# Tuning a minibinder against a Paenibacillus RNA 2',3'-cyclic phosphodiesterase

The surface we are looking at belongs to an RNA 2',3'-cyclic phosphodiesterase from Paenibacillus. It is rich in arginine, with aromatic side chains on its strands and a proline-bearing loop alongside, and our 79-residue minibinder lies across it. Every structure and outcome here comes from computer prediction, with nothing measured at the bench.

The target: MFVTTTKEPGETLRIFFAIPLPGSIKESLYNMTLQWQERTPFQRLSHPEDYHITLKFIGETSMRMAETLMKIGGEVAQRHKPFTLFAHGAGAFGKPLRPSVLWTGVTGDVDALRKLESDLVERISTIGIPKEDRPYRPHITLARNYKGDPASLGPELWSRLGKDVPPDATWTADRVVLYRTRSGHKPMYEEMKSFPLQP

The starting binder: GLTEDEEERKAQDQTDTFNALVALLRVLKRRAGGDAGTPEAKERMFQVLRAAFARLSPDAREMTEEELRLLFRIAFGYA

In silico complex, binder last:
């Protein structure tokens, strides 16, 4: 009996695990980024449907490996209960004079988030996909490639931008998602599988 | 070009390299003492830190001296 889904032999998938955001939070953060862009130019805003909190990037892999990862995602999710998160603050990653990633941070039940990430990363390492060397830094990417004056960068800028984060940008994280990257599409990320946390 | 996830990993590494440079600069400034404000002392400090940054970051070769000097002013809050 054939599986009814059609997949081309030899094709790879670009995938990652993440915490999704509710639509109302995506809309609130998008409106905030429009205010940010008035004061801080960036080359490209992320599409609000693409907002997420990455747990583990996998990269290009086979469908066979993706199916194994889906089993792992389900097993890990069943070990963790839903938890509350808030969007909080602002910052950037990248070159200090030309940061490439603008983000808002994540607070709330961060210990639960870190335990979920650690469990997932550990389980995935058992099938040969290594852990990252850097500490886990949960964040929501909102824009890319700073185009402003480098002399304007510094802690005062990020503090000022962080004050625009809505104080009620809170939600319950209740599932993990495996996303597929659809190169050339907008929005770019497609949910392949959703893994509810243990109620 | 790089995918978004590859950009994010690279961006975090670049931030970590900058933070390591700032930590090194704080140590070096303390060892130089509070009267190391002469132009010659600042130039020596800049050259030491530029060499350190080049060892810590492959991207250092892509920055001009003008960019590196601006970075050092921003990083240390030089008035």
């Amino acid at each position: 009996m054939f599986v009814t889904t059609t997949k081309e032999p030899g094709e790879t998938l670009r995938i990652f695990f993440a915490i999704p955001l509710p639509g109302s939070i995506k809309e609130s953060l998008y409106n905030m980024t429009l205010q940010w862009q008035e004061r801080t130019p960036f080359q490209r805003l992320s599409h609000p449907e693409d907002y997420h909190i990455t747990l583990k990037f996998i990269g290009e892999t086979s469908m066979r490996m993706a199916e194994t990862l889906m089993k792992i995602g389900g097993e890990v999710a069943q070990r963790h209960k839903p938890f509350t998160l808030f969007a909080h603050g602002a910052g950037a990653f990248g070159k200090p004079l030309r940061p490439s990633v603008l983000w808002t941070g994540v607070t709330g039940d961060v210990d639960a988030l870190r335990k979920l990430e650690s469990d997932l990363v550990e389980r995935i390492s058992t099938i040969g996909i290594p852990k990252e060397d850097r500490p886990y830094r949960p964040h929501i990417t909102l824009a890319r490639n700073y185009k402003g004056d480098p002399a304007s960068l510094g802690p005062e800028l990020w503090s000022r931008l962080g004050k625009d984060v809505p104080p009620d940008a809170t939600w319950t994280a209740d599932r993990v998602v495996l996303y597929r990257t659809r190169s050339g599409h907008k929005p770019m990320y497609e949910e392949m599988k959703s893994f509810p946390l243990q109620p | 070009g790089l995918t978004e996830d590859e950009e994010e990993r690279k961006a975090q590494d670049q931030t970590d390299t900058f933070n390591a440079l700032v930590a090194l600069l704080r140590v070096l400034k303390r060892r130089a003492g509070g009267d190391a404000g002469t132009p010659e002392a600042k130039e020596r400090m800049f050259q030491v830190l530029r060499a350190a940054f080049a060892r810590l970051s492959p991207d250092a070769r892509e920055m001009t001296e003008e960019e590196l000097r601006l970075l050092f002013r921003i990083a240390f809050g030089y008035a």

The binder's helix 1 runs past the target's F57 and F93, offering acidic side chains to the arginines, while its helix 4 touches the target's P96 and L97. We judge each design against the template, meaning the best design so far.

## A11E and L71F

Predicted binding strength for the A11E, L71F design is lower than for the template. The binder's E11 adds a hydrogen bond to the target's S100, but F71 loses the target's L97, and polar contacts with the target's R14 and R137 disappear. Those losses may outweigh the gain.

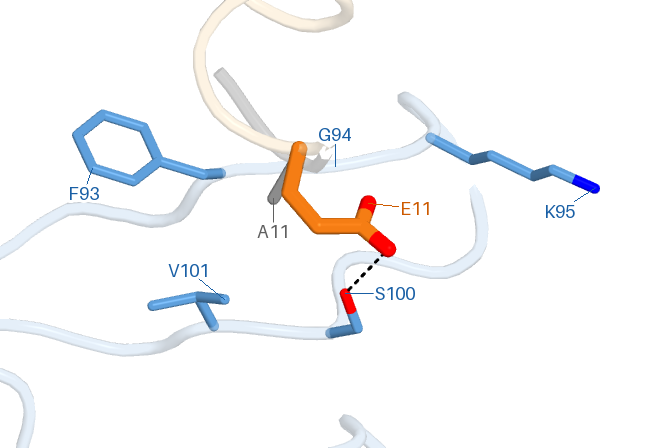
A11E beside the target's F93, G94 and S100, with the old side chain gray, the new one orange and target residues blue. In every panel, a dashed line is a polar contact in that particular model; a bond that most other predictions lack is treated as absent in the text.

## E8M and L70F

With E8M and L70F, the binder is predicted to engage the target more strongly. Methionine gives up glutamate's polar bonds to the target's H139, T141 and R144 and nestles against F93, V101 and H139. The binder's F70 extends beyond the target's L97 to P96, L153 and G154. Added nonpolar contact plausibly helps at either site, and the pair becomes our template.

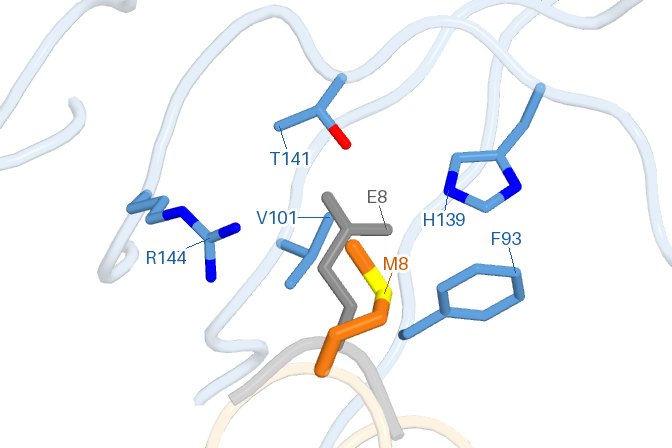
E8M among the target's F93, V101, H139, T141 and R144.

## R9S and I74L

For R9S with I74L, estimated affinity is below the template's. Position 74 still meets the target's P155, but serine trades a salt bridge with the target's E132 for a backbone hydrogen bond to R134. Losing touch with E132 is the likelier cost.

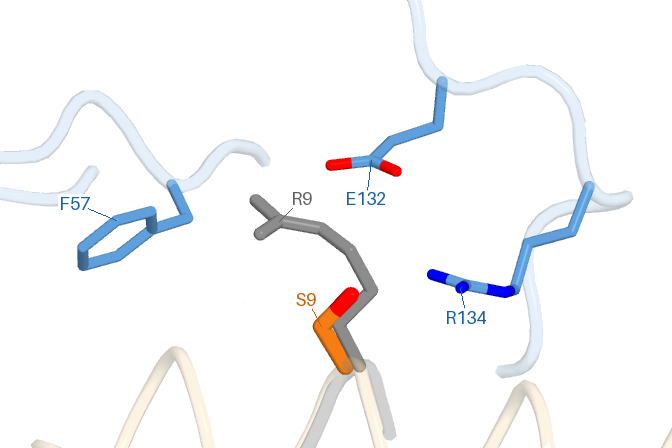
R9S near the target's F57, E132 and R134.

## I74L and G77A

With I74L and G77A, predicted affinity increases. The binder's L74 now rests on the target's P96, while A77 covers P155 where glycine made no stable contact. The binder's Y78 also settles onto the target's G154 and P155. Helix 4 seems better seated, and we keep both mutations.

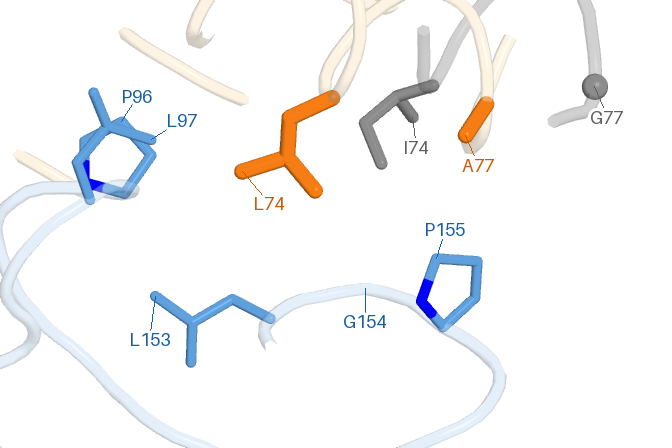
I74L and G77A beside the target's P96, G154 and P155.

## D5V, D13E and T15Q

Following D5V, D13E and T15Q, the modelled complex shows impaired binding. Valine removes a like-charge encounter with the target's E132, and the binder's E13 keeps the salt bridge to R134. Glutamine, however, loses threonine's hydrogen bond to the target's G94 backbone, perhaps because the longer side chain overshoots.

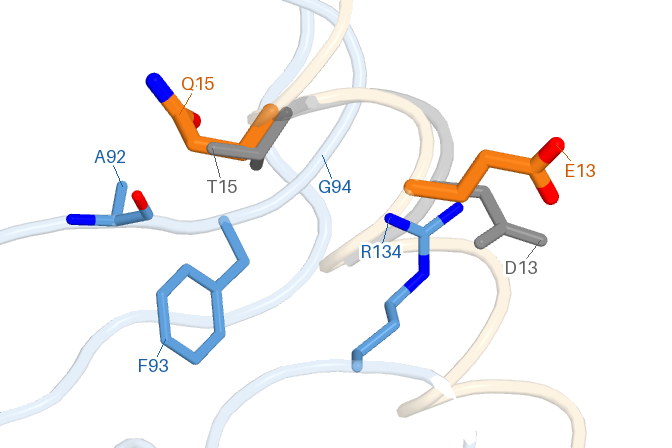
T15Q and D13E near the target's F93, G94 and R134.

## E4L, E7L, Q12D and A77L

Predicted binding strength for E4L, E7L, Q12D and A77L falls far below the template's. No reliable pose emerges, so we can only ask what was removed. Both binder glutamates paired with the target's R144, which leucine cannot do, and the binder's Q12 lay against the target's F93, an awkward place for a charge.

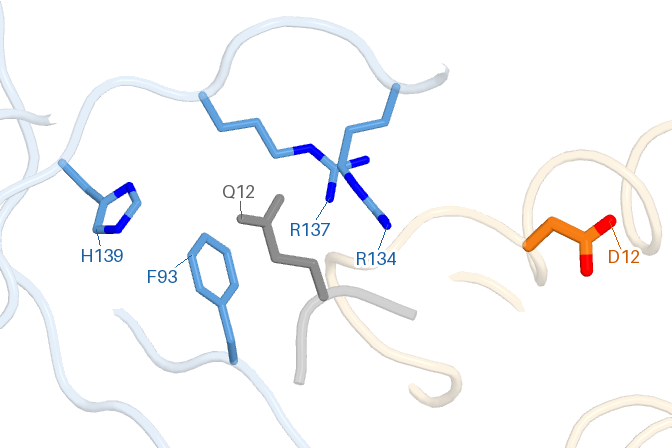
Q12D laid onto the template's pose, near the target's F93, R134 and R137.

## E4W, D5Y, E67Y and Y78L

The E4W, D5Y, E67Y, Y78L design is expected to hold the target less strongly. Tryptophan reaches the target's F16, T54 and F57, and the new tyrosines meet its E132 and L97. But position 4 loses its salt bridge to the target's R144, and position 78 loses G154 and W158. The new contacts apparently fail to compensate.

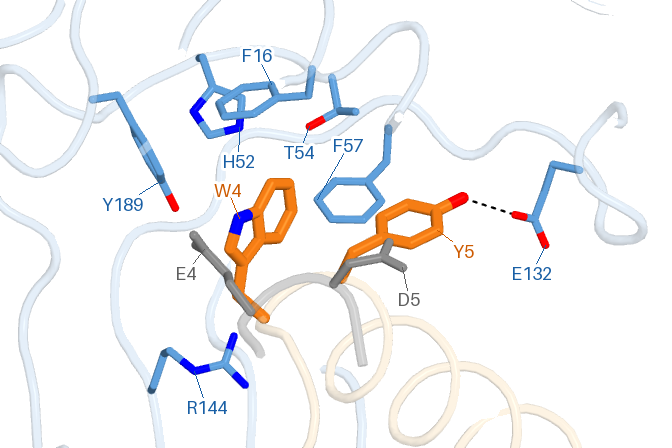
E4W and D5Y among the target's F16, F57, E132, R144 and Y189.

## R9H, Q14P and L74I

For R9H, Q14P and L74I, estimated affinity is far lower. The model cannot place this binder with confidence. Proline is a natural suspect: it disrupts helices, and it replaces a glutamine that hydrogen-bonded to the target's K95 backbone.

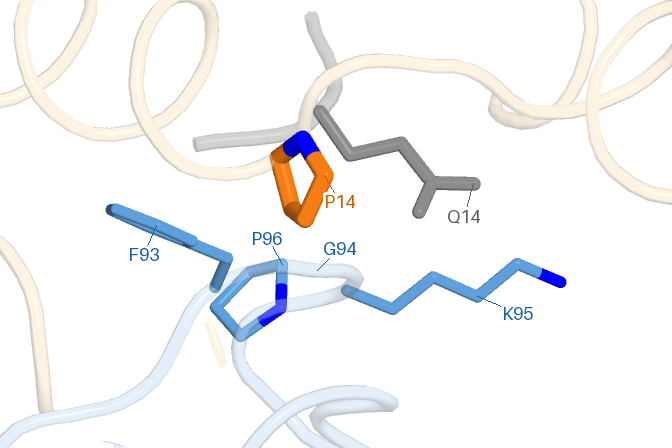
Q14P laid onto the template's pose, beside the target's G94, K95 and P96.

## D5V, Q12H and A77I

With D5V, Q12H and A77I, predicted affinity decreases. The binder's V5 and I77 still touch the target's F57 and P155, and histidine leans on the target's R137 without glutamine's hydrogen bond. Changes this modest leave the drop largely unexplained.

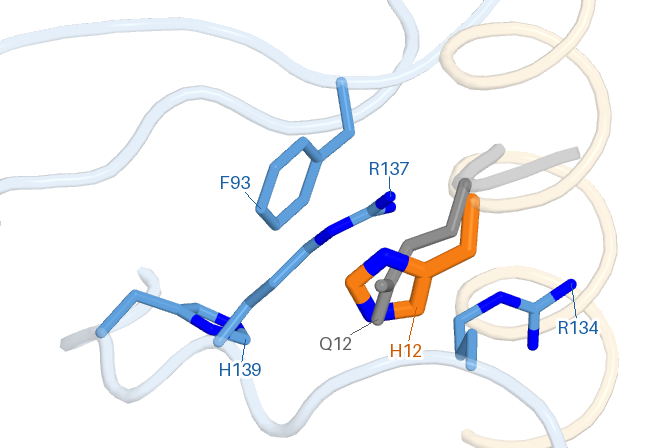
Q12H near the target's F93, R134 and R137.

## A11S, Q14L and E67Y

Following A11S, Q14L and E67Y, predicted binding is severely impaired. The pose is too uncertain to read. Leucine cannot repeat the side-chain hydrogen bond to the target's K95 backbone, and serine brings a hydroxyl where alanine sat against the target's F93. Either might matter.

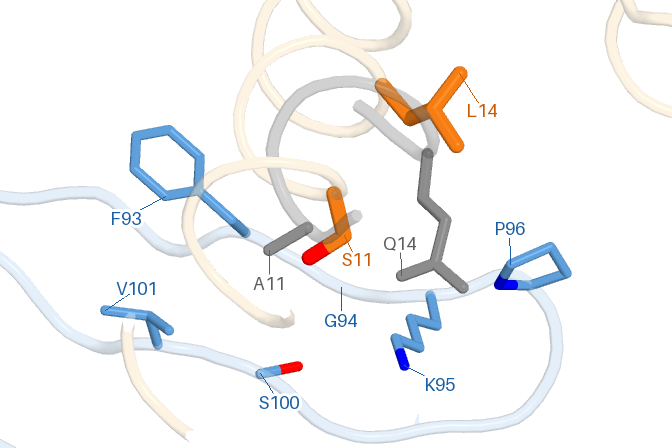
A11S and Q14L near the target's F93, G94 and K95.

## A11Q, D13H, D16N and L74Q

Computed binding strength for A11Q, D13H, D16N and L74Q is far lower than for the template. We have no trustworthy pose. The design removes two aspartates that paired with the target's R134 and R137, and puts polar groups where nonpolar ones met its F93 and P96, so several causes are possible.

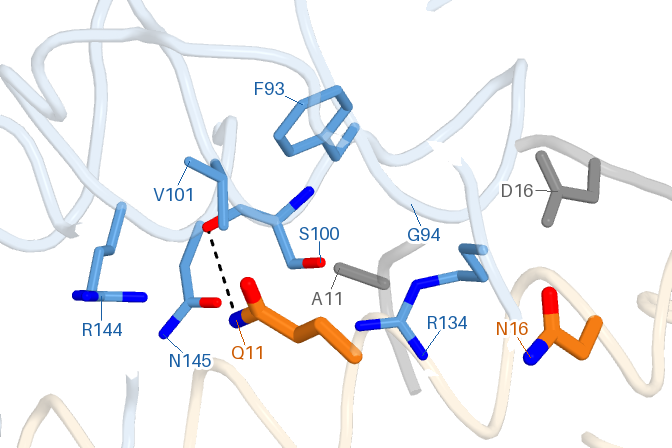
A11Q and D16N with the target's F93, G94 and R134.

## D5N, T64S and A77L

The D5N, T64S, A77L design is predicted to engage the target more strongly. Asparagine stays on the target's F57 without a negative charge beside E132. Valine did that too, in designs that fell back, so charge relief is at most part of the story. The binder's S64 makes no lasting contact and L77 only grazes the target's P155, but its Y78 gains contacts with the target's L153 backbone and W158. All three mutations enter the template.

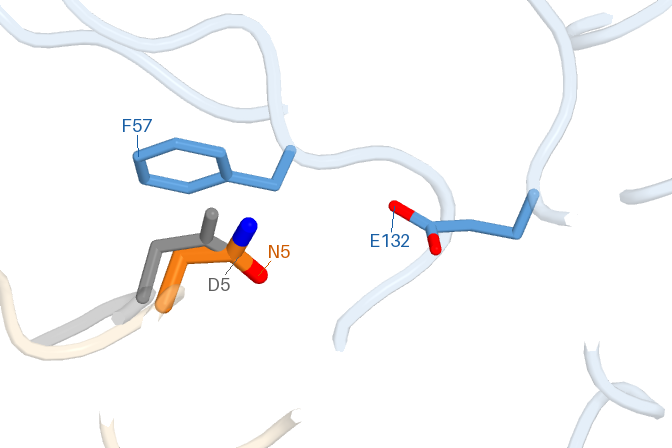
D5N beside the target's F57 and E132.

## D16L and F70V

For D16L with F70V, estimated affinity is lower than the template's. Leucine forfeits the salt bridge to the target's R137. Valine keeps the target's L97 but seems too short to reach P150 and A151, where the phenylalanine had come to rest. The binder's Y78 also sheds its newest contacts.

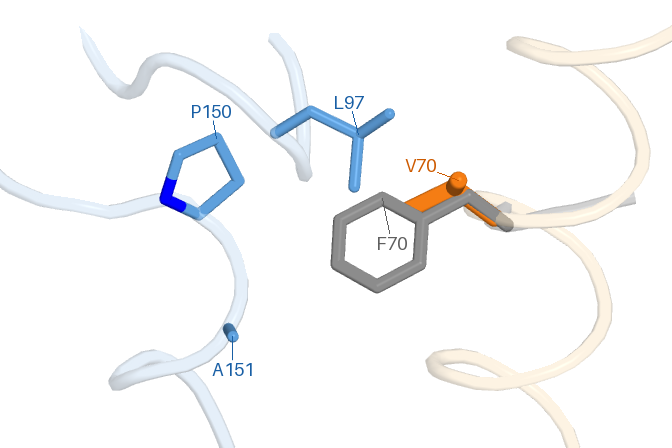
F70V near the target's L97, P150 and A151.

## M63E, F70L, L71M and F76L

With M63E, F70L, L71M and F76L, predicted affinity rises. The binder's E63 forms a salt bridge with the target's R98, and its E67 joins in. Unlike valine, leucine at 70 still spans the target's L97 and P150. The binder's M71 stays on the target's P96, and position 76 remains out of steady contact. The new charge pairs are an appealing explanation, though nothing isolates them, and we carry all four mutations forward.

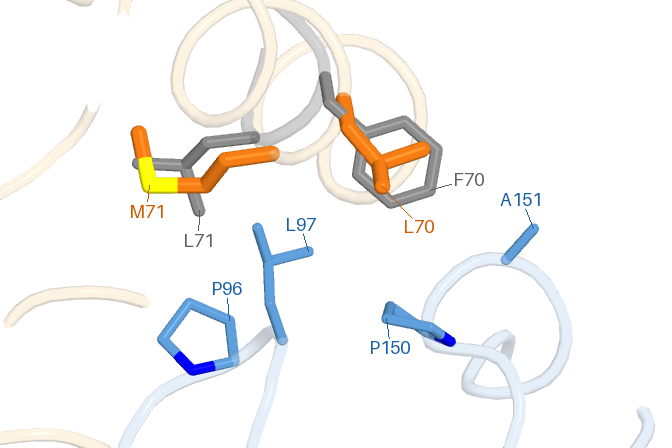
F70L and L71M against the target's P96, L97 and P150.

## E7A, R9E, E67R and Y78F

Following E7A, R9E, E67R and Y78F, modelled binding is much weaker. No dependable pose is found, but notice the two charge reversals. In the template's arrangement, the binder's E9 would face the target's E132, and its R67 the target's R98, probably turning attraction into repulsion.

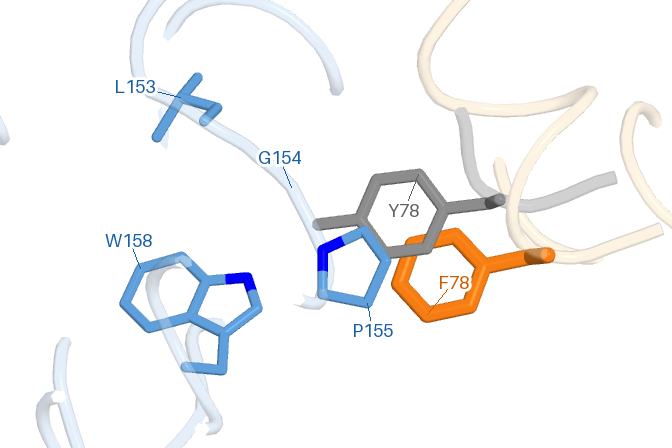
Y78F with the target's L153, G154, P155 and W158.

## T3A, N5L, F18V and Y78W

Predicted binding strength for T3A, N5L, F18V and Y78W is far below the template's. The binder shifts on the target. Its W78 reaches the target's A151 but leaves W158, its V18 picks up G154 and P155, and its E4 loses a hydrogen bond to the target's Y189. Resizing two aromatic residues may have unseated the helices.

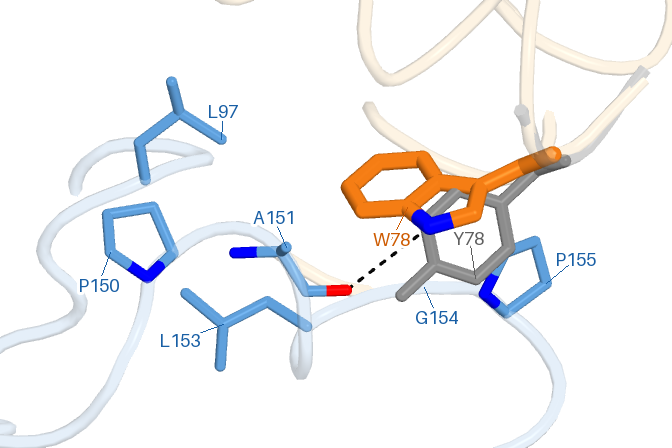
Y78W near the target's A151, L153 and P155, with the old binder laid onto the new pose.

## R9H and Y78F

The R9H, Y78F design is predicted to bind about as strongly as the template. Histidine still reaches the target's E132, now through a hydrogen bond. Phenylalanine loses tyrosine's hydrogen bonds but stays on the target's G154, P155 and W158, suggesting that the ring matters more than the hydroxyl. We keep the template.

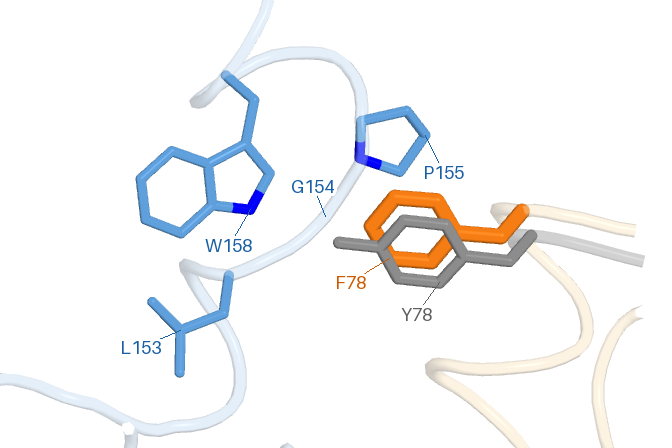
Y78F against the target's G154, P155 and W158.

## E7R and D16Q

For E7R with D16Q, estimated affinity is close to the template's. The binder's E7 only brushed the target's R144, so there seems little to lose. Glutamine replaces the salt bridge to the target's R137 with a hydrogen bond, which leucine could not offer. The template stands.

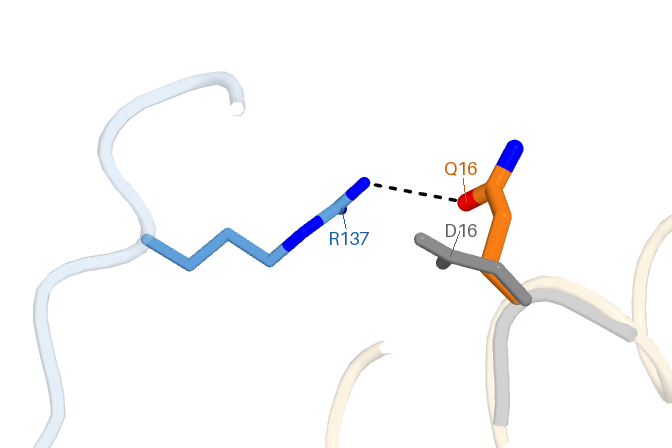
D16Q beside the target's R137.

## What this target wants

Our best design carries D5N, E8M, M63E, T64S, L71M, I74L, F76L and G77L, with position 70 back at leucine. It has a confidently modelled interface and is predicted to bind far better than the start.

Its sequence: GLTENEEMRKAQDQTDTFNALVALLRVLKRRAGGDAGTPEAKERMFQVLRAAFARLSPDAREESEEELRLMFRLALLYA

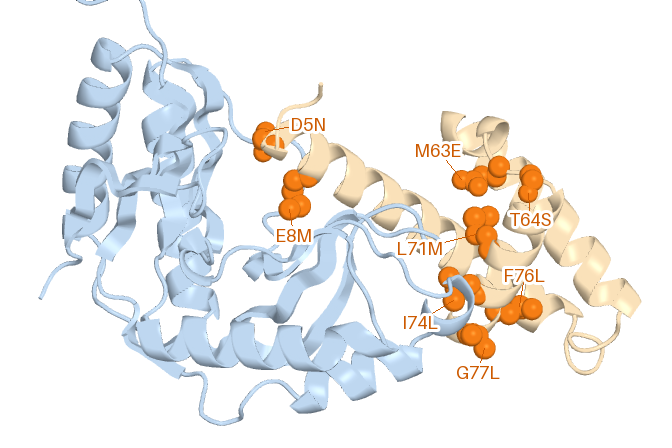
The final complex, with the target pale blue, the binder pale orange and side chains that differ from the start as orange spheres.

On helix 1, the predictions favor methionine at 8 and alanine at 11 against the target's F93, with the binder's Q14 and T15 hydrogen-bonding to the target's K95 and G94 backbone. Around that core they favor polar partners: acids at 4 and 13 for the target's R144 and R134, a hydrogen-bond donor at 9 for its E132, and an acid or amide at 16 for its R137. Asparagine suits position 5.

At the binder's other end, they favor glutamates at 63 and 67 for the target's R98, sizeable nonpolar side chains at 70, 71, 74 and 77 over its P96, L97, P150 and P155, and tyrosine or phenylalanine at 78 beside its W158.

Most mutations came in groups, so the warnings are inferences. The predictions argue against reversing paired charges, stripping acids from their arginine partners, putting proline in helix 1, and placing larger or more polar side chains at position 11.